# Designing an antibody Fv against UbiX

The target is the flavin prenyltransferase UbiX: MVRRLIIGISGASGFQYGVKALELLRAQDVETHLVVSKGAEMARASETAYARDEVYALADFVHPIGNIGACIASGTFKTDGMLVAPCSMRTLASVAHGFGDNLLTRAADVVLKERRRLVLMVRETPLNLAHLDNMKRVTEMGGVVFPPVPAMYRKPQTADDIVAHSVAHALSLFGIDTPDSAEWQGMAD

The starting Fv, numbered sequentially along each chain, is: VH: EVQLLQSGAELVRPGALVKLSCKASGFTFTRYEVHWVKQRPEQGLEWFGWITLRNGIAIYDPKFQGKASITADTSSNTAYLQLSSLTSEDTAVYYCAGKGHKNYPENYWGQGTSVTVSS VL: DVLMTQTPLSLPVSLGDQASISCRSSQSLLSSFSLLFFEWYLQKPGQSPKLLIYKLSKLFSGVPDRFSGSGSGTDFTLKISRVEAEDLGVYYCFQDLGFLVTFGGGTKLEIK

The two are predicted to dock like this:
């Protein structure tokens, strides 16, 4: 049976987190449903070398941000949840307060109401009170707030290693294992 | 069971256009990637692009962008490769390959289509 | 650009010998996750390529266990513990990251 996962990319720095999720999921028996916010499209175009079609080709289905009639906007379309990578503070706030004014935030809202796993890779530093309150509220709602903090104990050799490790860990929260998502075995020696 | 059946050999003149087909059978491969691979006589394999049958979005090696156009028709489970402005460098066997998820890989190759560009 | 360099270009063997084929990436551009997309193919004369190994070390369905794959970083190895006649042909390493896809140059395994 094919599993389904929604991948949202919002307008925070770190578009490559979403791309990495799509790359890793190509190695998995997972049907991917991609939605990219307008802010994320601008970040891709101005901050990365990724062409739009290169990213979209990695997903099984791509849903335009304005298409509120897409299948992922309905609770009757069964999924294993949603990863938002990266998650902007605007998207975090919208989710915390139930504002489903575009497809990305609507899909997240549906995932929460259906009691499915929602993981938000929030990317902001430093944090203010509103950011913290919204993170707390999403956590209380059953969402997972997942800042992509580097796991330096894995001795990453490149920035891509850091991104890949963070994304692999986030995917493991959906029960999707990659070789590099194995649990830390402690300080051996 | 998935089979990939490619169109027949082509003999074409320089500057011409040719369209090759790769027909998949089997309805179980909705996440099926179709890769196109070139092999010149006595030379190695050279990947130049892929497409999924579901979203219709193609990826190309930059060396082949403008030379190759990869499309798909999901209603007939057929991928197409169109080659334009043919030269002698385009004389090769062209394979299509169907690839699935790598956790339980599906890996099927067409028999190849020979394209000969003669002046 | 990532280049996949295979050595040797030709590997003459006797039947029953152990064979070892190397593939080296020109750059360490990829994380440890790039190993998930590393594959080995065999092409016999007049035939389409055949997948042998995927995800670096996993045997494809129907491939005998005399084949094994290993590697890390930029260096990858295919081993055949006891070469049989049906193993002869050209071996290719392959890396597929969706938009970064390339074959190695090939290694011909042949009887000396």
């Amino acid at each position: 049976m094919v599993r389904r996962l929604i991948i949202g990319i919002s307008g925070a720095s770190g578009f490559q987190y979403g791309v990495k999720a799509l790359e890793l999921l190509r190695a998995q028996d997972v049907e991917t449903h991609l939605v990219v916010s307008k802010g994320a499209e601008m970040a891709r175009a101005s901050e990365t070398a990724y062409a739009r079609d290169e990213v979209y080709a990695l997903a099984d289905f791509v849903h335009p941000i304005g298409n509120i009639g897409a299948c992922i906007a309905s609770g009757t379309f069964k999924t294993d949840g949603m990863l938002v990578a990266p998650c902007s503070m605007r998207t975090l706030a919208s989710v915390a307060h139930g504002f489903g004014d575009n497809l990305l935030t609507r899909a997240a809202d549906v995932v929460l109401k259906e009691r499915r796993r929602l993981v938000l890779m929030v990317r902001e530093t430093p944090l203010n009170l509103a950011h913290l309150d919204n993170m707390k509220r999403v956590t209380e709602m059953g969402g997972v707030v997942f800042p992509p903090v580097p796991a330096m104990y894995r001795k990453p050799q490149t920035a891509d290693d850091i991104v890949a490790h963070s994304v692999a860990h986030a995917l493991s929260l959906f029960g999707i294992d990659t070789p590099d998502s194995a649990e830390w075995q402690g300080m051996a020696d | 069971e998935v089979q990939l059946l490619q169109s027949g050999a082509e003999l074409v003149r320089p500057g011409a256009l040719v369209k090759l087909s790769c027909k998949a059978s089997g309805f179980t491969f909705t996440r099926y990637e179709v890769h196109w691979v070139k092999q010149r006589p006595e030379q190695g394999l050279e990947w130049f692009g892929w497409i999924t049958l579901r979203n219709g979005i193609a990826i190309y090696d930059p060396k082949f962008q403008g030379k190759a156009s990869i499309t798909a028709d999901t209603s007939s489970n057929t991928a197409y490769l169109q080659l334009s402005s043919l030269t002698s460098e385009d004389t090769a066997v062209y394979y299509c390959a169907g690839k699935g998820h790598k956790n339980y890989p599906e890996n099927y190759w067409g028999q190849g289509t020979s394209v000969t560009v003669s002046s | 650009d990532v280049l996949m360099t295979q050595t040797p270009l030709s590997l003459p063997v006797s039947l029953g010998d152990q064979a070892s084929i190397s593939c080296r990436s020109s750059q360490s551009l990829l994380s440890s996750f790039s190993l998930l997309f590393f594959e080995w193919y065999l092409q016999k004369p007049g035939q389409s390529p055949k997948l042998l190994i995927y995800k670096l070390s996993k045997l494809f369905s129907g491939v005998p266990d005399r084949f094994s794959g290993s590697g890390s970083g930029t260096d990858f190895t295919l081993k055949i513990s006891r070469v049989e006649a049906e193993d002869l042909g050209v071996y290719y390493c392959f890396q597929d990251l969706g938009f970064l896809v390339t074959f190695g140059g090939g290694t011909k395994l042949e009887i000396k």

All structures and binding outcomes here are computer predictions, not measurements.

## The VL loops and the R26 region

The first candidate is VL F37L, which shrinks an aromatic residue resting against target A27. It probably impairs binding, going by the prediction. No reliable pose emerges, but leucine may be too short to replace the ring.

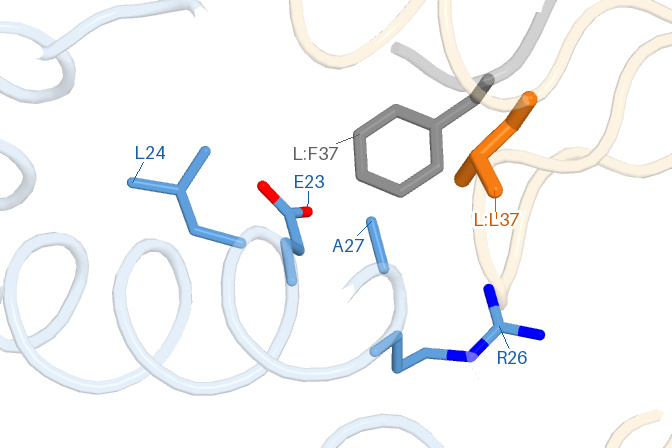
VL F37L by target E23, L24, R26 and A27, with the old side chain gray, the new one orange and the target blue. The close-ups each come from a single predicted structure, whose polar contacts are dashed; some don't hold up in repeat predictions, and the text doesn't count them.

Next is VH E33S + VL F33D + VL G98P. VH E33 forms a salt bridge with target R26, VL F33 lies against target L24, A164, T178 and D180, and VL G98 grazes R26 and L58. If these go in, the parent is expected to remain the better binder. The pose is uncertain and no substitution is isolated, though a carboxylate seems ill suited to a partly nonpolar, partly acidic patch.

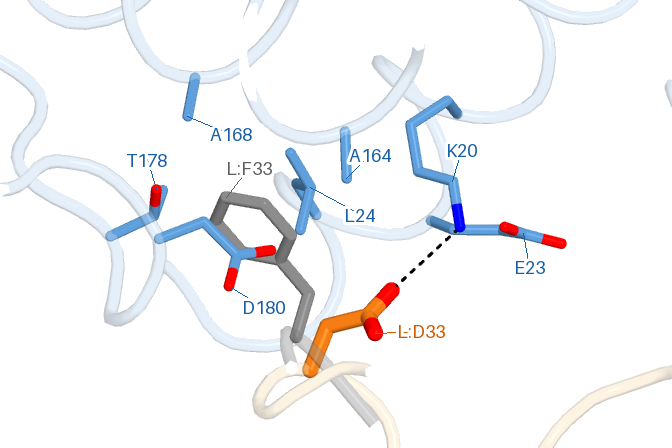
VL F33D by target K20, E23, L24, A164, A168, T178 and D180.

## CDR-H2 and CDR-H3

VH I59H replaces a side chain touching target E54 and A57. Our model suggests that it hinders recognition. Without a dependable structure, I can only infer that polar histidine fits this helix surface less well.

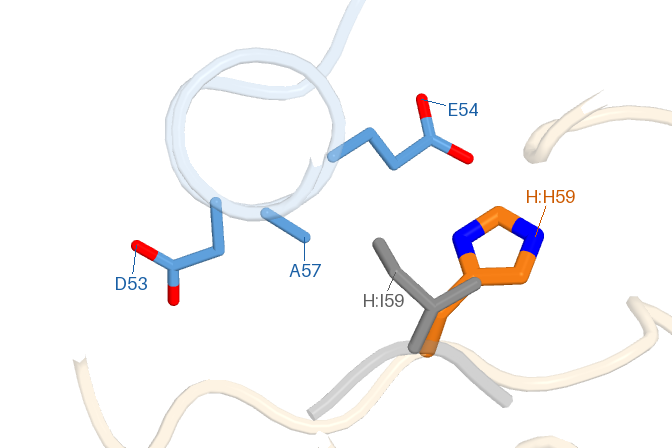
VH I59H by target D53, E54 and A57.

VH I57V trims a residue that covers target D53, Y56 and A57. Binding is predicted to weaken. The placement is unresolved, but losing even one carbon could loosen the packing.

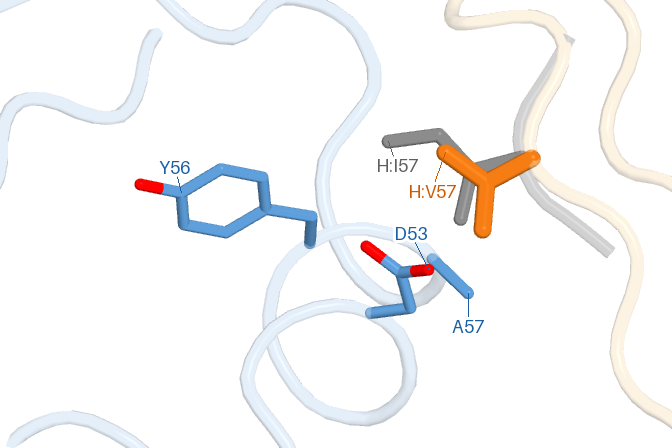
VH I57V by target D53, Y56 and A57.

VH K102L removes a lysine lying against target A27. With it, the parent is predicted to be outperformed, so this becomes the new parent. The leucine has no steady contact, while VH R31 gains a salt bridge with target D29, suggesting an indirect benefit.

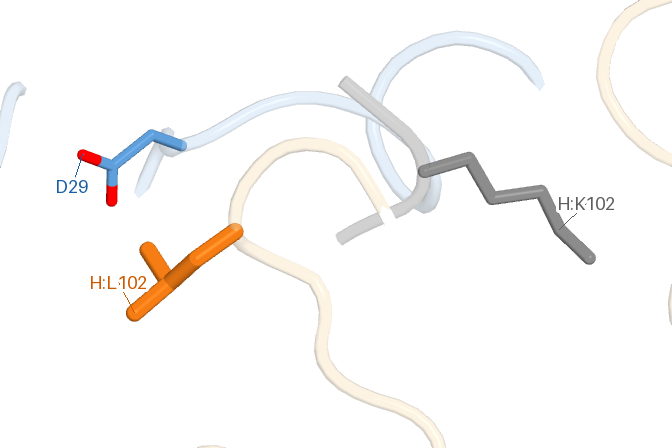
VH K102L by target D29, with the old binder laid onto the new pose.

## CDR-L1 and the VH contacts near D60

In VH R54A + VL S32A + VL L97Y, the original arginine touches target D60 and F61, the serine has no stable partner, and the leucine brushes target E23 and R26. The model points to poorer recognition and gives no trustworthy pose. Losing the arginine's packing is one possible cause.

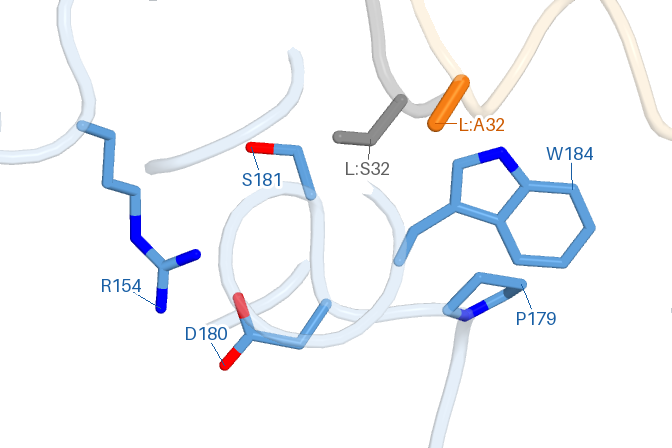
VL S32A by target R154, P179, D180, S181 and W184.

VH R31Q + VH R54V + VL S31F changes, respectively, the salt bridge partner of target D29, the arginine against D60 and F61, and a serine against D161. Predicted binding falls sharply, with no settled pose. Removing two positive charges facing acidic residues may hurt, as may the added bulk.

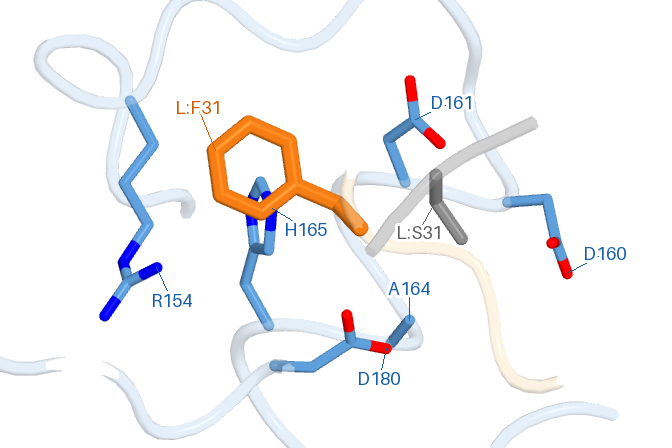
VL S31F by target R154, D160, D161, A164, H165 and D180.

VL S31P alone replaces that serine beside target D161. The parent is expected to stay the stronger binder. The new contacts are unknown, but proline removes hydrogen bond donors and constrains the loop, and either could matter.

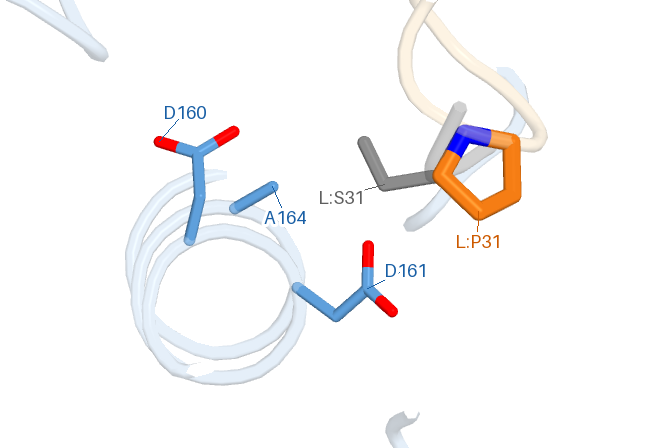
VL S31P by target D160, D161 and A164.

VL S32I changes the neighboring serine, which has no lasting target contact. Our model suggests that it enhances recognition, and it is carried forward. Its backbone hydrogen bonds to target D161, and VL F33 gains contact with target A168. The branched side chain may favor a better seated loop.

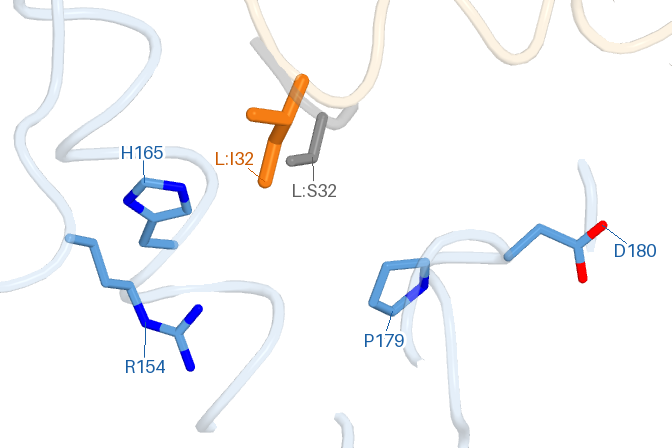
VL S32I by target R154, H165, P179 and D180.

## CDR-H2 and the flanks of CDR-L1

VH L53V + VL F37Y alters a leucine with no regular contact and the ring on target A27. The pair probably impairs binding, according to the model. Yet the tyrosine meets target R26 and A27 and hydrogen bonds to the E23 and A27 backbone, while VH T52 gains a bond to the target A57 backbone. These contacts do not explain the loss.

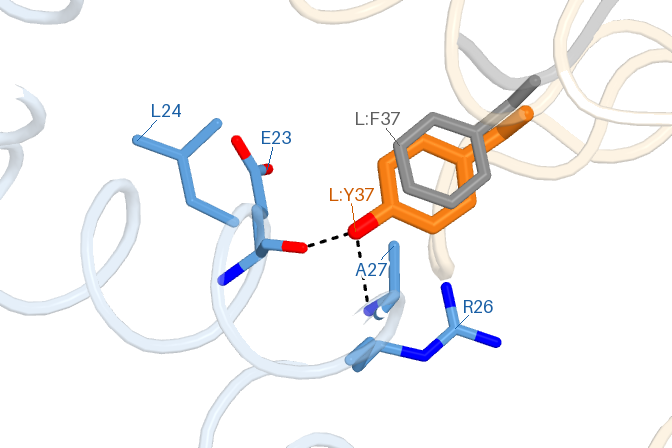
VL F37Y by target E23, L24, R26 and A27.

VL S31P returns on the current parent, where the serine hydrogen bonds to target D160. The parent is predicted to bind far better. Proline makes no persistent contact, and VL F33 loses target A164 and A168, although VL L30 picks up target D161 and VL I32 picks up L24 and D180. Apparently that packing cannot offset a lost hydrogen bond and a reshaped loop.

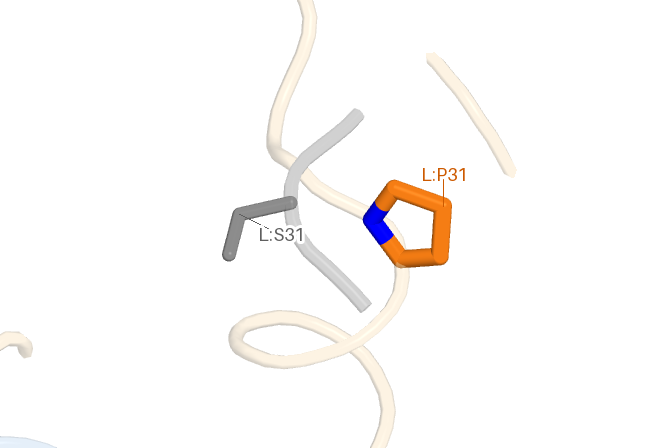
VL S31P, with the old binder laid onto the new pose and no target residue near enough to draw.

VH T52N + VL L30S changes two marginal contacts: the threonine skims target A57, and the leucine skims T158 and D161. Modelled recognition improves, and both substitutions join the parent. The asparagine hydrogen bonds to the target backbone at A57 and A59, plausibly thanks to its longer reach, and the serine settles against D161. VL I32, F33 and L36 gain target A164, E23 and A27 respectively, while VL F33 leaves A164 and A168. Either substitution could be responsible.

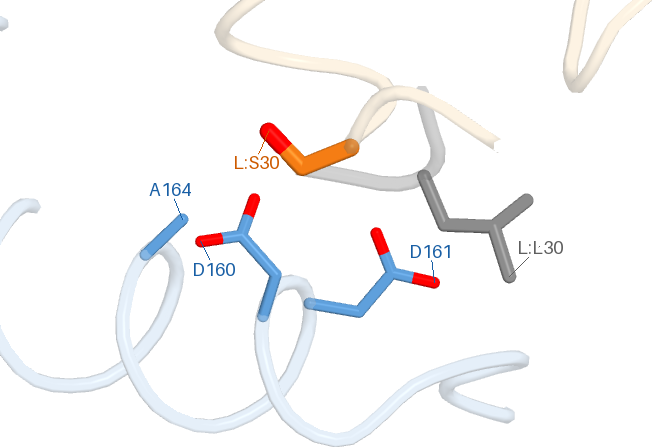
VL L30S by target D160, D161 and A164, with the old binder laid onto the new pose.

## The tip of CDR-L1

VL I32R puts a charge where isoleucine now touches target L24 and A164. It is predicted to impair binding greatly. The backbone of the arginine bonds to target D161 and VL S31 gains a bond to D160, but the pose shifts, VH N103 loses its bond to target Q28, and VL L36 leaves A27. Arginine likely suits this nonpolar spot poorly.

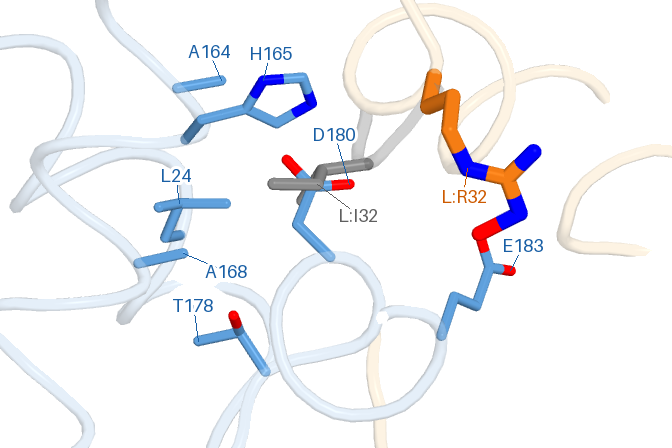
VL I32R by target L24, A164, H165, A168, T178, D180 and E183.

VH E33D + VL F33L + VL L35Y changes the glutamate paired with target R26, the ring on E23 and the leucine on P179. This candidate is expected to outperform the parent by a wide margin, and it is kept. In a shifted pose, VH D33 only grazes R26, VL L33 covers target E23 and L24, and VL Y35 meets target W184. VH H101 trades target Q28 for packing on R26 and a hydrogen bond to D60, while VH L102 moves from target A27 to V30. Aromatic packing on W184 may help, but the three effects cannot be separated.

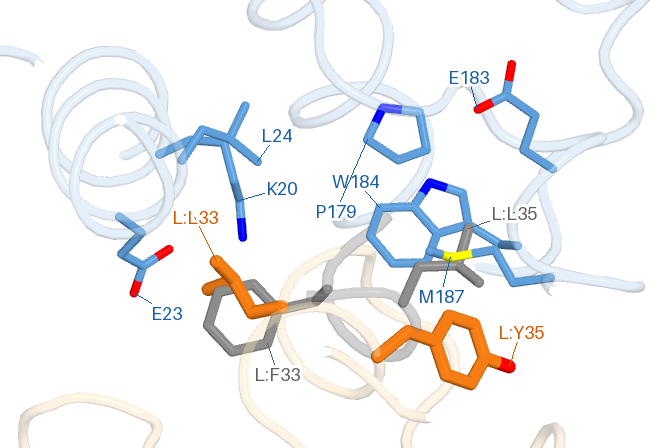
VL F33L + VL L35Y by target K20, E23, L24, P179, E183, W184 and M187.

## The whole interface

The best design carries VH E33D + T52N + K102L and VL L30S + S32I + F33L + L35Y. It has a confidently modelled interface and is predicted to bind far better than the start.

Its sequence is: VH: EVQLLQSGAELVRPGALVKLSCKASGFTFTRYDVHWVKQRPEQGLEWFGWINLRNGIAIYDPKFQGKASITADTSSNTAYLQLSSLTSEDTAVYYCAGKGHLNYPENYWGQGTSVTVSS VL: DVLMTQTPLSLPVSLGDQASISCRSSQSLSSILSYLFFEWYLQKPGQSPKLLIYKLSKLFSGVPDRFSGSGSGTDFTLKISRVEAEDLGVYYCFQDLGFLVTFGGGTKLEIK

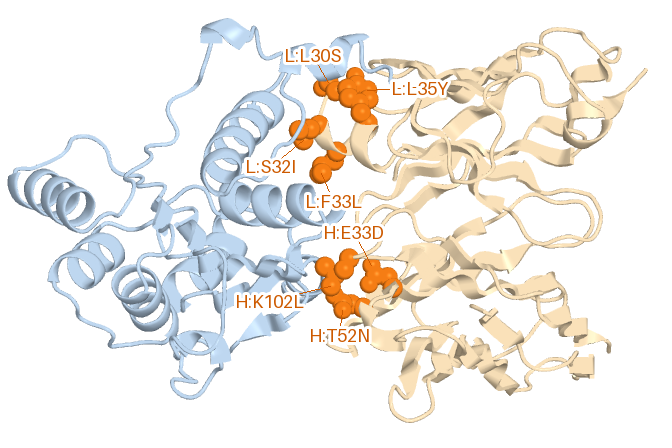
The final complex, with the target pale blue, the binder pale orange and side chains that differ from the start as orange spheres.

On VH, the predictions favor isoleucines at 57 and 59 against the target helix around A57, asparagines at 52 and 55 bonding to target backbone, and R54 paired with target D60. VH H101 also bonds to D60, and leucine at VH 102 covers target D29 to E31.

On VL, they favor hydrophobic or aromatic side chains at 32, 33, 35 and 36 across target L24, A164, P179 and W184. They also retain serine at VL 31, phenylalanine at VL 37 against target R26 and A27, and two residues never varied: VL D96, paired with R26, and VL F99, on target Y50 and E54.

The predictions argue against proline at VL 31, arginine at VL 32, leucine at VL 37, valine at VH 57 and histidine at VH 59. Removing VH R54, or placing aspartate at VL 33 or tyrosine at VL 37, also looks unfavorable, though those were only tested in combinations.